# Substitutions in a minibinder against a LytR/AlgR family response regulator

The starting design was a 77-residue minibinder, modelled with two helices lying against a LytR/AlgR family response regulator transcription factor from Spirosoma.

Target sequence: MNAPLPPLSKLIKIPGIASPVQSETISHFEGFGNYSRLFFLGKSAPVVVSQTLKLFELQLPNFLRVSKSHLVNPQHIISLDNLKGRSNQLTLSNEVFVPVSRRRIDGIRTQLSVQGVH

Starting binder: NNFDPTLFNMLMASLRELLRDFGKSLADLEEKIEEAAAGGGASPESMQEIEDAMKDIDDVHDEIVETVTLIIANLAQ

Backbone model:
Amino acid sequence: MNAPLPPLSKLIKIPGIASPVQSETISHFEGFGNYSRLFFLGKSAPVVVSQTLKLFELQLPNFLRVSKSHLVNPQHIISLDNLKGRSNQLTLSNEVFVPVSRRRIDGIRTQLSVQGVH
Amino acid sequence: NNFDPTLFNMLMASLRELLRDFGKSLADLEEKIEEAAAGGGASPESMQEIEDAMKDIDDVHDEIVETVTLIIANLAQ
Repeated sequence: MNAPLPPLSKLIKIPGIASPVQSETISHFEGFGNYSRLFFLGKSAPVVVSQTLKLFELQLPNFLRVSKSHLVNPQHIISLDNLKGRSNQLTLSNEVFVPVSRRRIDGIRTQLSVQGVH
Repeated sequence: NNFDPTLFNMLMASLRELLRDFGKSLADLEEKIEEAAAGGGASPESMQEIEDAMKDIDDVHDEIVETVTLIIANLAQ
């Protein structure tokens, strides 16, 4: 029996971008208001798009919602660090640091461990 | 009406899960307050647990608002 649900395509349609985008080229999204900043690998400037993180999260179920304001491609996570006394932080392959909310941290650790990310 | 019922159902499923998480975060806050009281009052450790529980509530609340905003936008199309 083949997979019961088709996997989500690695190509996604993004508002304001004519051609579908390869999800592997995406580092992360940063939410603000009704918009998101889309960060690509190897590019310093984000693309501002008129779609909220929730909608991207639904399109990209293998991406990790790590806070109310960040949705991250797990393929580009280098490490998860516990900063002294307060908070957890992801380091991404482009040297970006992303905070992880407390209520999500156990689920994120479990997900990264299962996928073999250290 | 350009209502998208598939998106509506996905958003509603997300909202239901968030509402469960919100209830859990409220219960956690109550538990941490009661544990502090049982220990004879606030300590630095018990106060930190209460503050963390409140931060969890705020985090879930903000995601609920985001999700409901999208539901309203879908209904208003």

The binder's first helix placed Leu7, Met10 and Leu11 against target Leu55 and Leu58. Acidic residues from both helices faced a basic surface formed by target Lys54, Arg65, Lys68, Arg102, Arg103 and Arg104.

All structures and binding effects described here were computed, not measured. Each variant was compared with the template, meaning the best design up to that point. Substitutions always refer to the binder.

## p.Ser25Thr

Ser25, in the first helix, had no steady target contact. The substitution made predicted binding essentially no different. Threonine also stayed clear of the target, which probably explains the tolerance. The template kept serine.

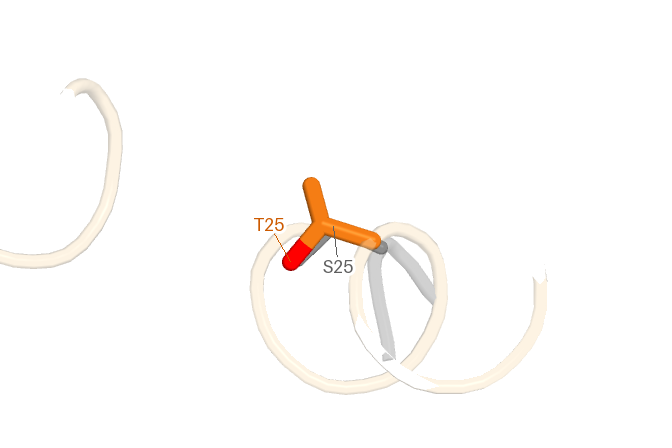
The p.Ser25Thr site has no target residue close enough to draw; close-ups show old side chains in gray, new ones in orange and target residues in blue. Throughout, dashed lines are the polar contacts of just the one model drawn; the text follows the consensus of the predictions, so the two can differ.

## p.Glu63Ser

Glu63, in the second helix, formed salt bridges with target Lys54, Arg65, Arg103 and Arg104, although it lay near the like-charged Glu57. For this variant, the modelled interface bound worse. Serine hydrogen-bonded to Arg103 and Arg104 but apparently lacked the charge and reach to replace glutamate, which was retained.

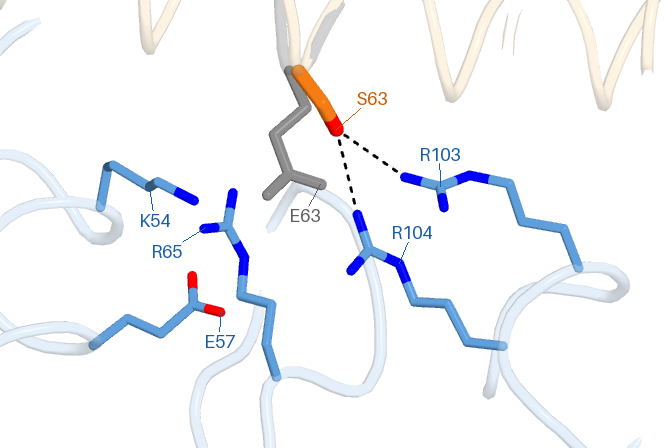
The p.Glu63Ser site with target Lys54, Glu57, Arg65, Arg103 and Arg104.

## p.Ser14Leu + p.Asp59Glu

Ser14, in the first helix, hydrogen-bonded to target Lys54. Asp59, in the second, hydrogen-bonded to target Ser101 and paired with Arg103 and Arg104. With both substitutions, the binder was predicted to bind far less tightly, and no reliable pose emerged. Losing a hydroxyl or lengthening the acid could have been responsible. Neither change was kept.

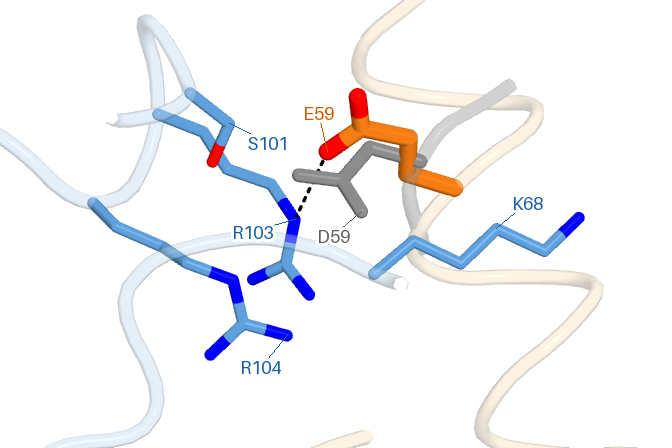
The p.Asp59Glu site with target Lys68, Ser101, Arg103 and Arg104.

## p.Leu70Asn

Leu70, late in the second helix, rested against target Lys54 and Leu55. Its replacement improved predicted binding. Asparagine still touched Leu55 and added a hydrogen bond to target Thr52, suggesting that a small polar group suited this spot. The variant became the template.

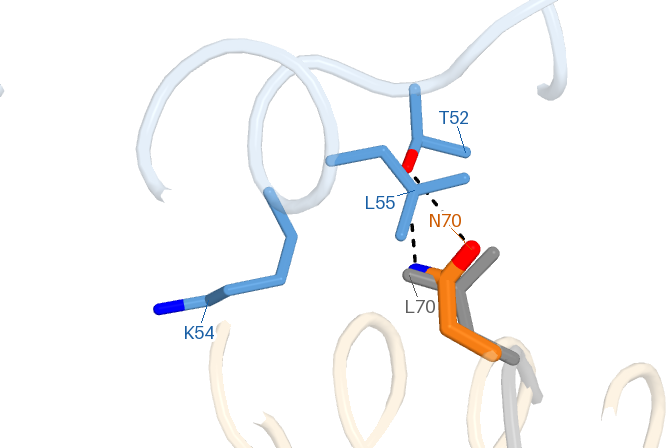
The p.Leu70Asn site with target Thr52, Lys54 and Leu55.

## p.Asp56Gly + p.Asn70Met

Asp56, in the second helix, paired with target Arg102 and lay against Arg103, while Asn70 contacted Thr52 and Leu55. The double mutant's computed binding was greatly diminished, and its placement was uncertain. Glycine removes the charge and can destabilize a helix, while methionine lacks asparagine's amide. Either may have mattered, and both were discarded.

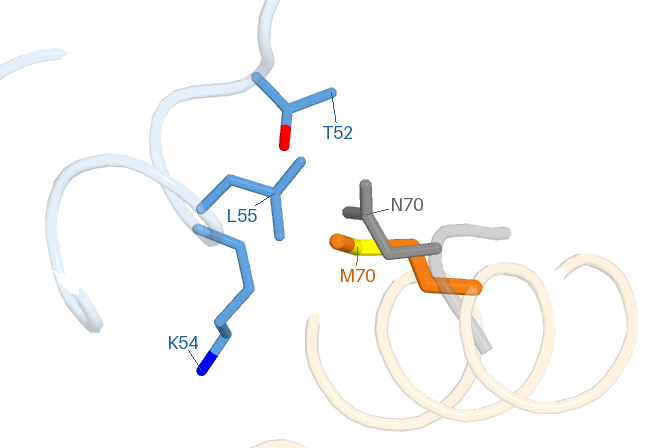
The p.Asn70Met site with target Thr52, Lys54 and Leu55.

## p.Asp56Gln + p.Glu66Trp

Asp56 supplied its bridge to target Arg102. Glu66, further along the helix, packed against target Thr52 and Lys54, hydrogen-bonded to the backbone of Leu53 and Lys54, and paired with Arg65. These substitutions made predicted binding much weaker, leaving no trustworthy pose. Both removed negative charge, and tryptophan added bulk, but their effects could not be separated. The template stood.

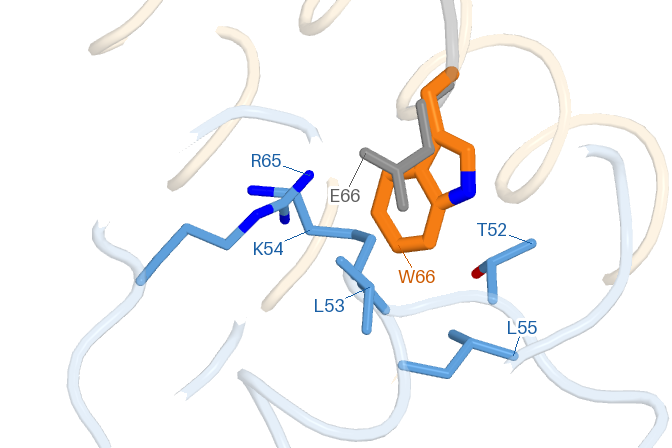
The p.Glu66Trp variant laid onto the earlier design's pose, with target Thr52, Leu53, Lys54, Leu55 and Arg65.

## p.Leu11Ile + p.Glu63Gln

Leu11, in the first helix, packed against target Lys54 and Leu58, and Glu63 paired with Arg65, Arg103 and Arg104. For this variant, the interface was predicted to bind far worse and could not be modelled with confidence. Neutralizing Glu63 was a plausible cause, although isoleucine's different branching may have contributed. Both were rejected.

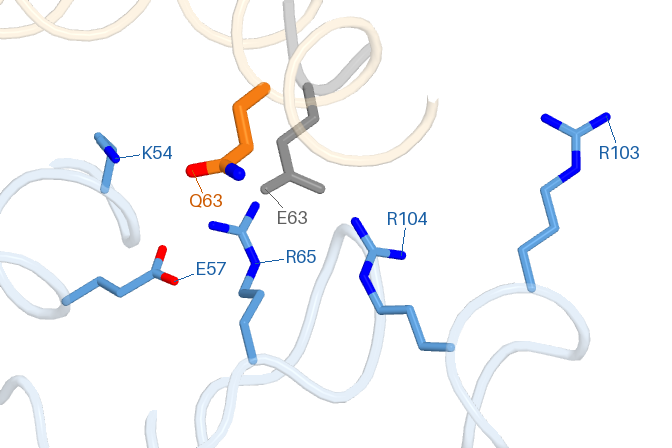
The p.Glu63Gln site with target Lys54, Glu57, Arg65, Arg103 and Arg104.

## p.His61Arg + p.Ala76Leu

Neither His61 nor Ala76, both in the second helix, touched the target steadily. With these substitutions, the binder appeared in the model to bind more tightly. The new side chains also made no steady contact, although binder Asp59 now packed against target Lys68. The contacts did not clearly explain the gain, and neither substitution could be credited alone. Both entered the template.

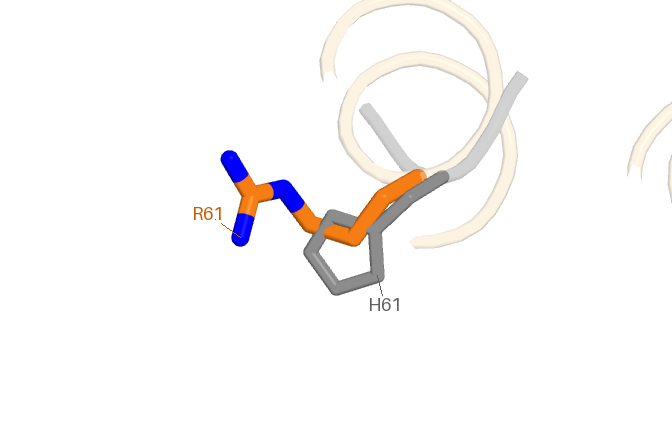
The p.His61Arg site, with no target residue close enough to draw.

## p.Asn70Phe

Asn70 hydrogen-bonded to target Thr52 and touched Leu55. The substitution severely impaired predicted binding. Phenylalanine packed against Lys54 and Leu55 without that hydrogen bond. Binder Leu7 lost Leu55, and Glu66 lost its bond to the Leu53 backbone while gaining one to Thr52, so the ring probably disturbed its neighbours. Asparagine stayed.

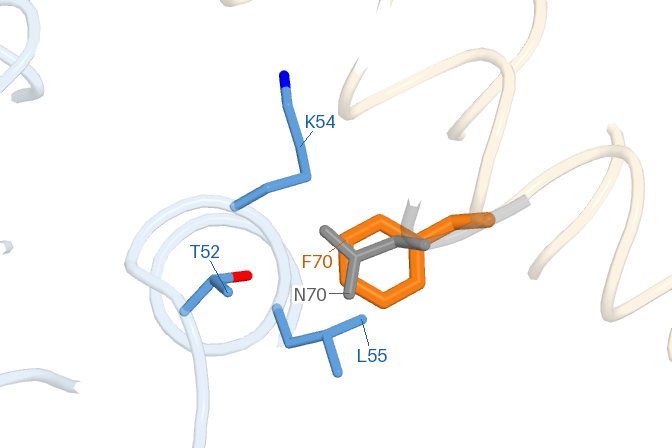
The p.Asn70Phe site with target Thr52, Lys54 and Leu55.

## p.Asp62Phe + p.Asn70His

Asp62, in the second helix, packed against and paired with target Lys68, while Asn70 bonded to Thr52. The mutant's modelled binding was diminished. Phenylalanine touched Lys68 but could not form a salt bridge. Histidine kept the Thr52 bond, yet binder Leu7 again lost target Leu55. Lost charge or crowding could explain the result, and the pair was dropped.

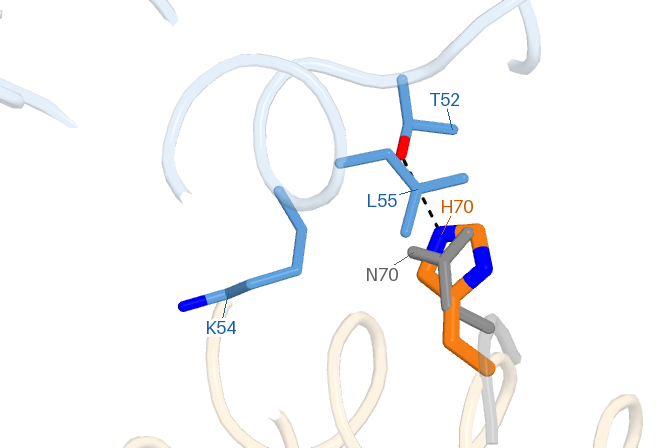
The p.Asn70His site with target Thr52, Lys54 and Leu55.

## p.Met10Gln

Met10, in the first helix, lay against target Leu58. The substitution left predicted binding about the same. Glutamine made the same contact, suggesting that a similarly long side chain sufficed even when polar. The template kept methionine.

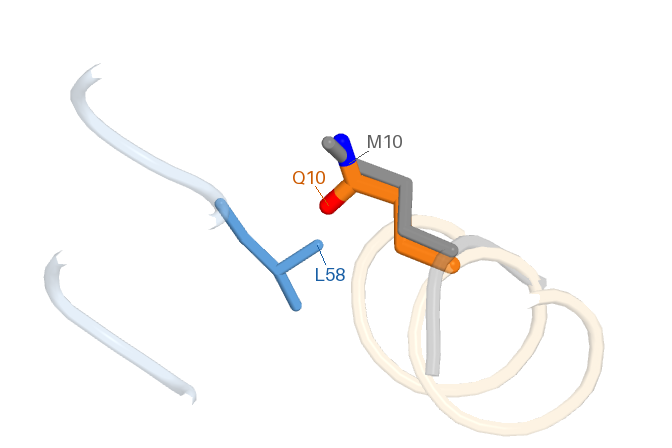
The p.Met10Gln site with target Leu58.

## p.Met10Gln + p.Asn70Leu

Met10 touched target Leu58, and Asn70 contacted Thr52 and Leu55. For this variant, the computed interface bound worse. Glutamine retained Leu58, while leucine packed against Lys54 and Leu55 but gave up the Thr52 bond. Since p.Met10Gln alone had been neutral, the return to leucine was the likelier cause. Neither was adopted.

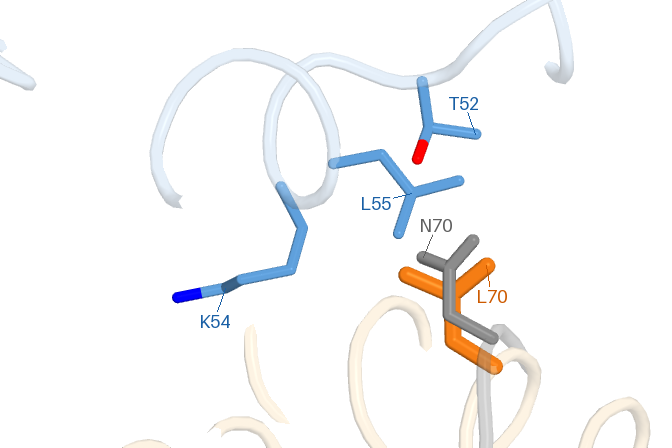
The p.Asn70Leu site with target Thr52, Lys54 and Leu55.

## p.Glu63Ser in the updated template

Glu63 now paired with target Arg65, Arg103 and Arg104 and packed against Lys68. With serine, the binder was predicted to bind far less tightly, and no dependable pose was found. The penalty exceeded that in the starting design, again suggesting a need for a long acidic side chain. Glutamate remained.

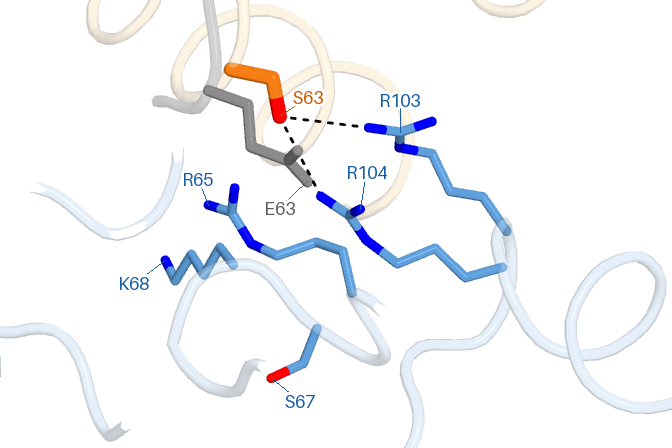
The p.Glu63Ser site with target Arg65, Ser67, Lys68, Arg103 and Arg104.

## p.Glu66Asp

Glu66 reached target Thr52, Arg65 and the backbone of Leu53 and Lys54. The substitution impaired modelled binding. Aspartate only grazed Thr52 and Lys54, losing the backbone bonds and the salt bridge. Being one methylene shorter, it probably could not carry the charge far enough, and it was not kept.

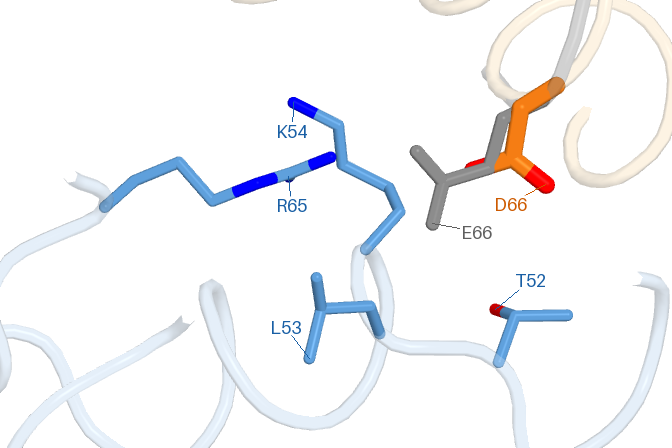
The p.Glu66Asp site with target Thr52, Leu53, Lys54 and Arg65.

## p.Leu18Val

Leu18, in the first helix, only brushed target Lys54 and Arg103. The mutant's predicted binding was diminished. Valine brushed Lys54 alone, binder Leu11 lost Lys54, and binder Asp59 shifted from Lys68 to Ser101 and Arg103. A smaller residue less suited to helices may have altered how the binder sat. Leucine was retained.

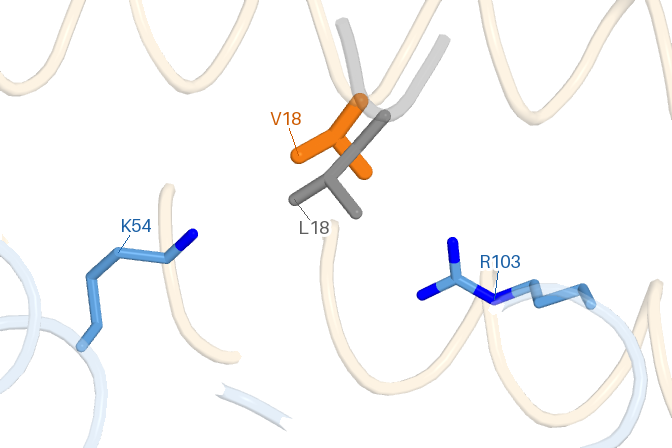
The p.Leu18Val site with target Lys54 and Arg103.

## p.Asp28Ala + p.Glu66Asp

Asp28, in the first helix, paired with target Arg102, while Glu66 engaged Arg65 and the Leu53 and Lys54 backbone. Together the substitutions made computed binding much weaker. Alanine had no steady contact, and aspartate again fell short. The penalty exceeded that of p.Glu66Asp alone, suggesting that the Arg102 bridge mattered too. The template was unchanged.

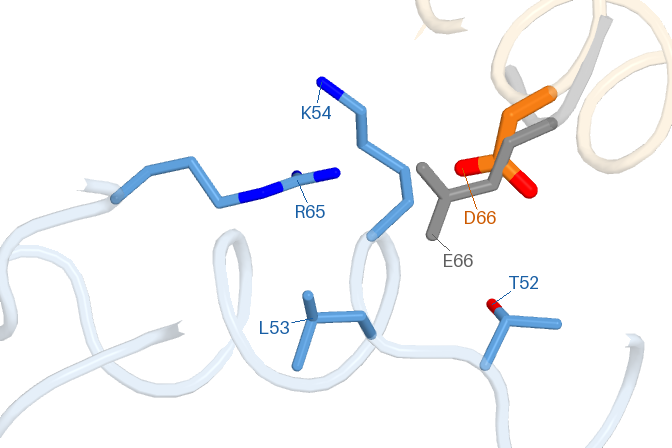
The p.Glu66Asp site in the double variant, with target Thr52, Leu53, Lys54 and Arg65.

## p.Glu63Asp

Glu63 bridged target Arg65, Arg103 and Arg104 and touched Lys68. For this variant, the interface was predicted to bind far worse. Aspartate kept Arg103 and Arg104 but lost Arg65 and Lys68, and binder Asp59 also left Lys68. Charge without glutamate's reach was apparently insufficient, and the variant was set aside.

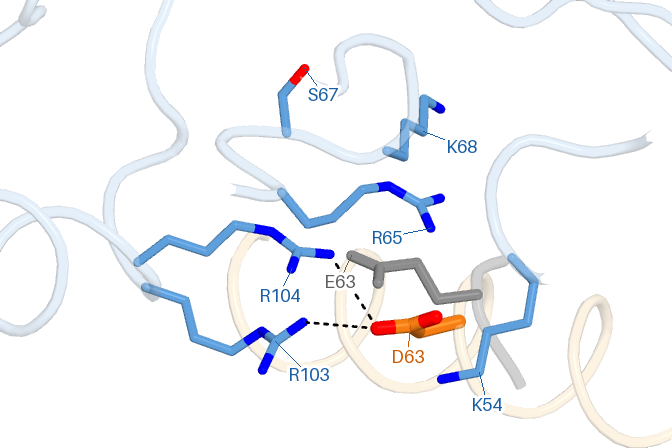
The p.Glu63Asp site with target Lys54, Arg65, Ser67, Lys68, Arg103 and Arg104.

## The final design

The best design carried p.His61Arg + p.Leu70Asn + p.Ala76Leu. It had a confidently modelled interface and was predicted to bind far better than the start.

Final binder: NNFDPTLFNMLMASLRELLRDFGKSLADLEEKIEEAAAGGGASPESMQEIEDAMKDIDDVRDEIVETVTNIIANLLQ

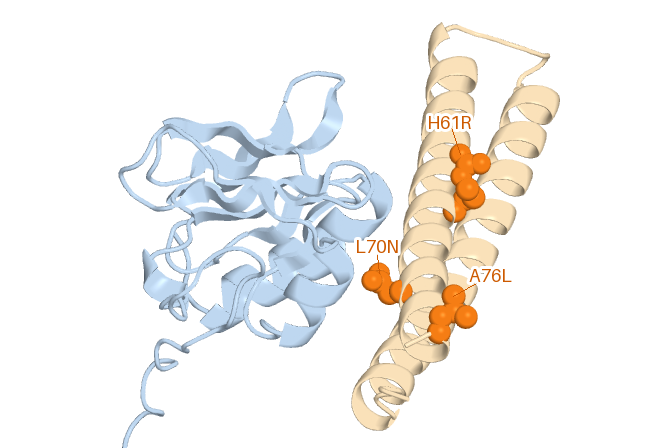
The final complex, with the target in pale blue, the binder in pale orange and side chains that differ from the start as orange spheres.

## What the target wants from a binder

The predictions favored acidic side chains of the right length facing the target's basic surface. Binder position 63 called for glutamate to span target Arg65, Arg103 and Arg104, and position 66 for glutamate to reach Arg65 and the Leu53 and Lys54 backbone. Binder Asp28 appeared useful against target Arg102. Binder Asp21, Asp56, Asp59 and Asp62 supplied further salt bridges, although none was tested alone.

At binder position 70, the models preferred a compact asparagine bonding to target Thr52. Binder Leu7, Met10 and Leu11 covered target Leu55 and Leu58, with glutamine tolerated at position 10. Leucine was preferred to valine at position 18, and Arg61 and Leu76 were favored as a pair despite making no steady target contact.

The predictions argued against shortening Glu63 or Glu66, removing negative charge opposite the target's basic residues, and placing leucine or phenylalanine at position 70.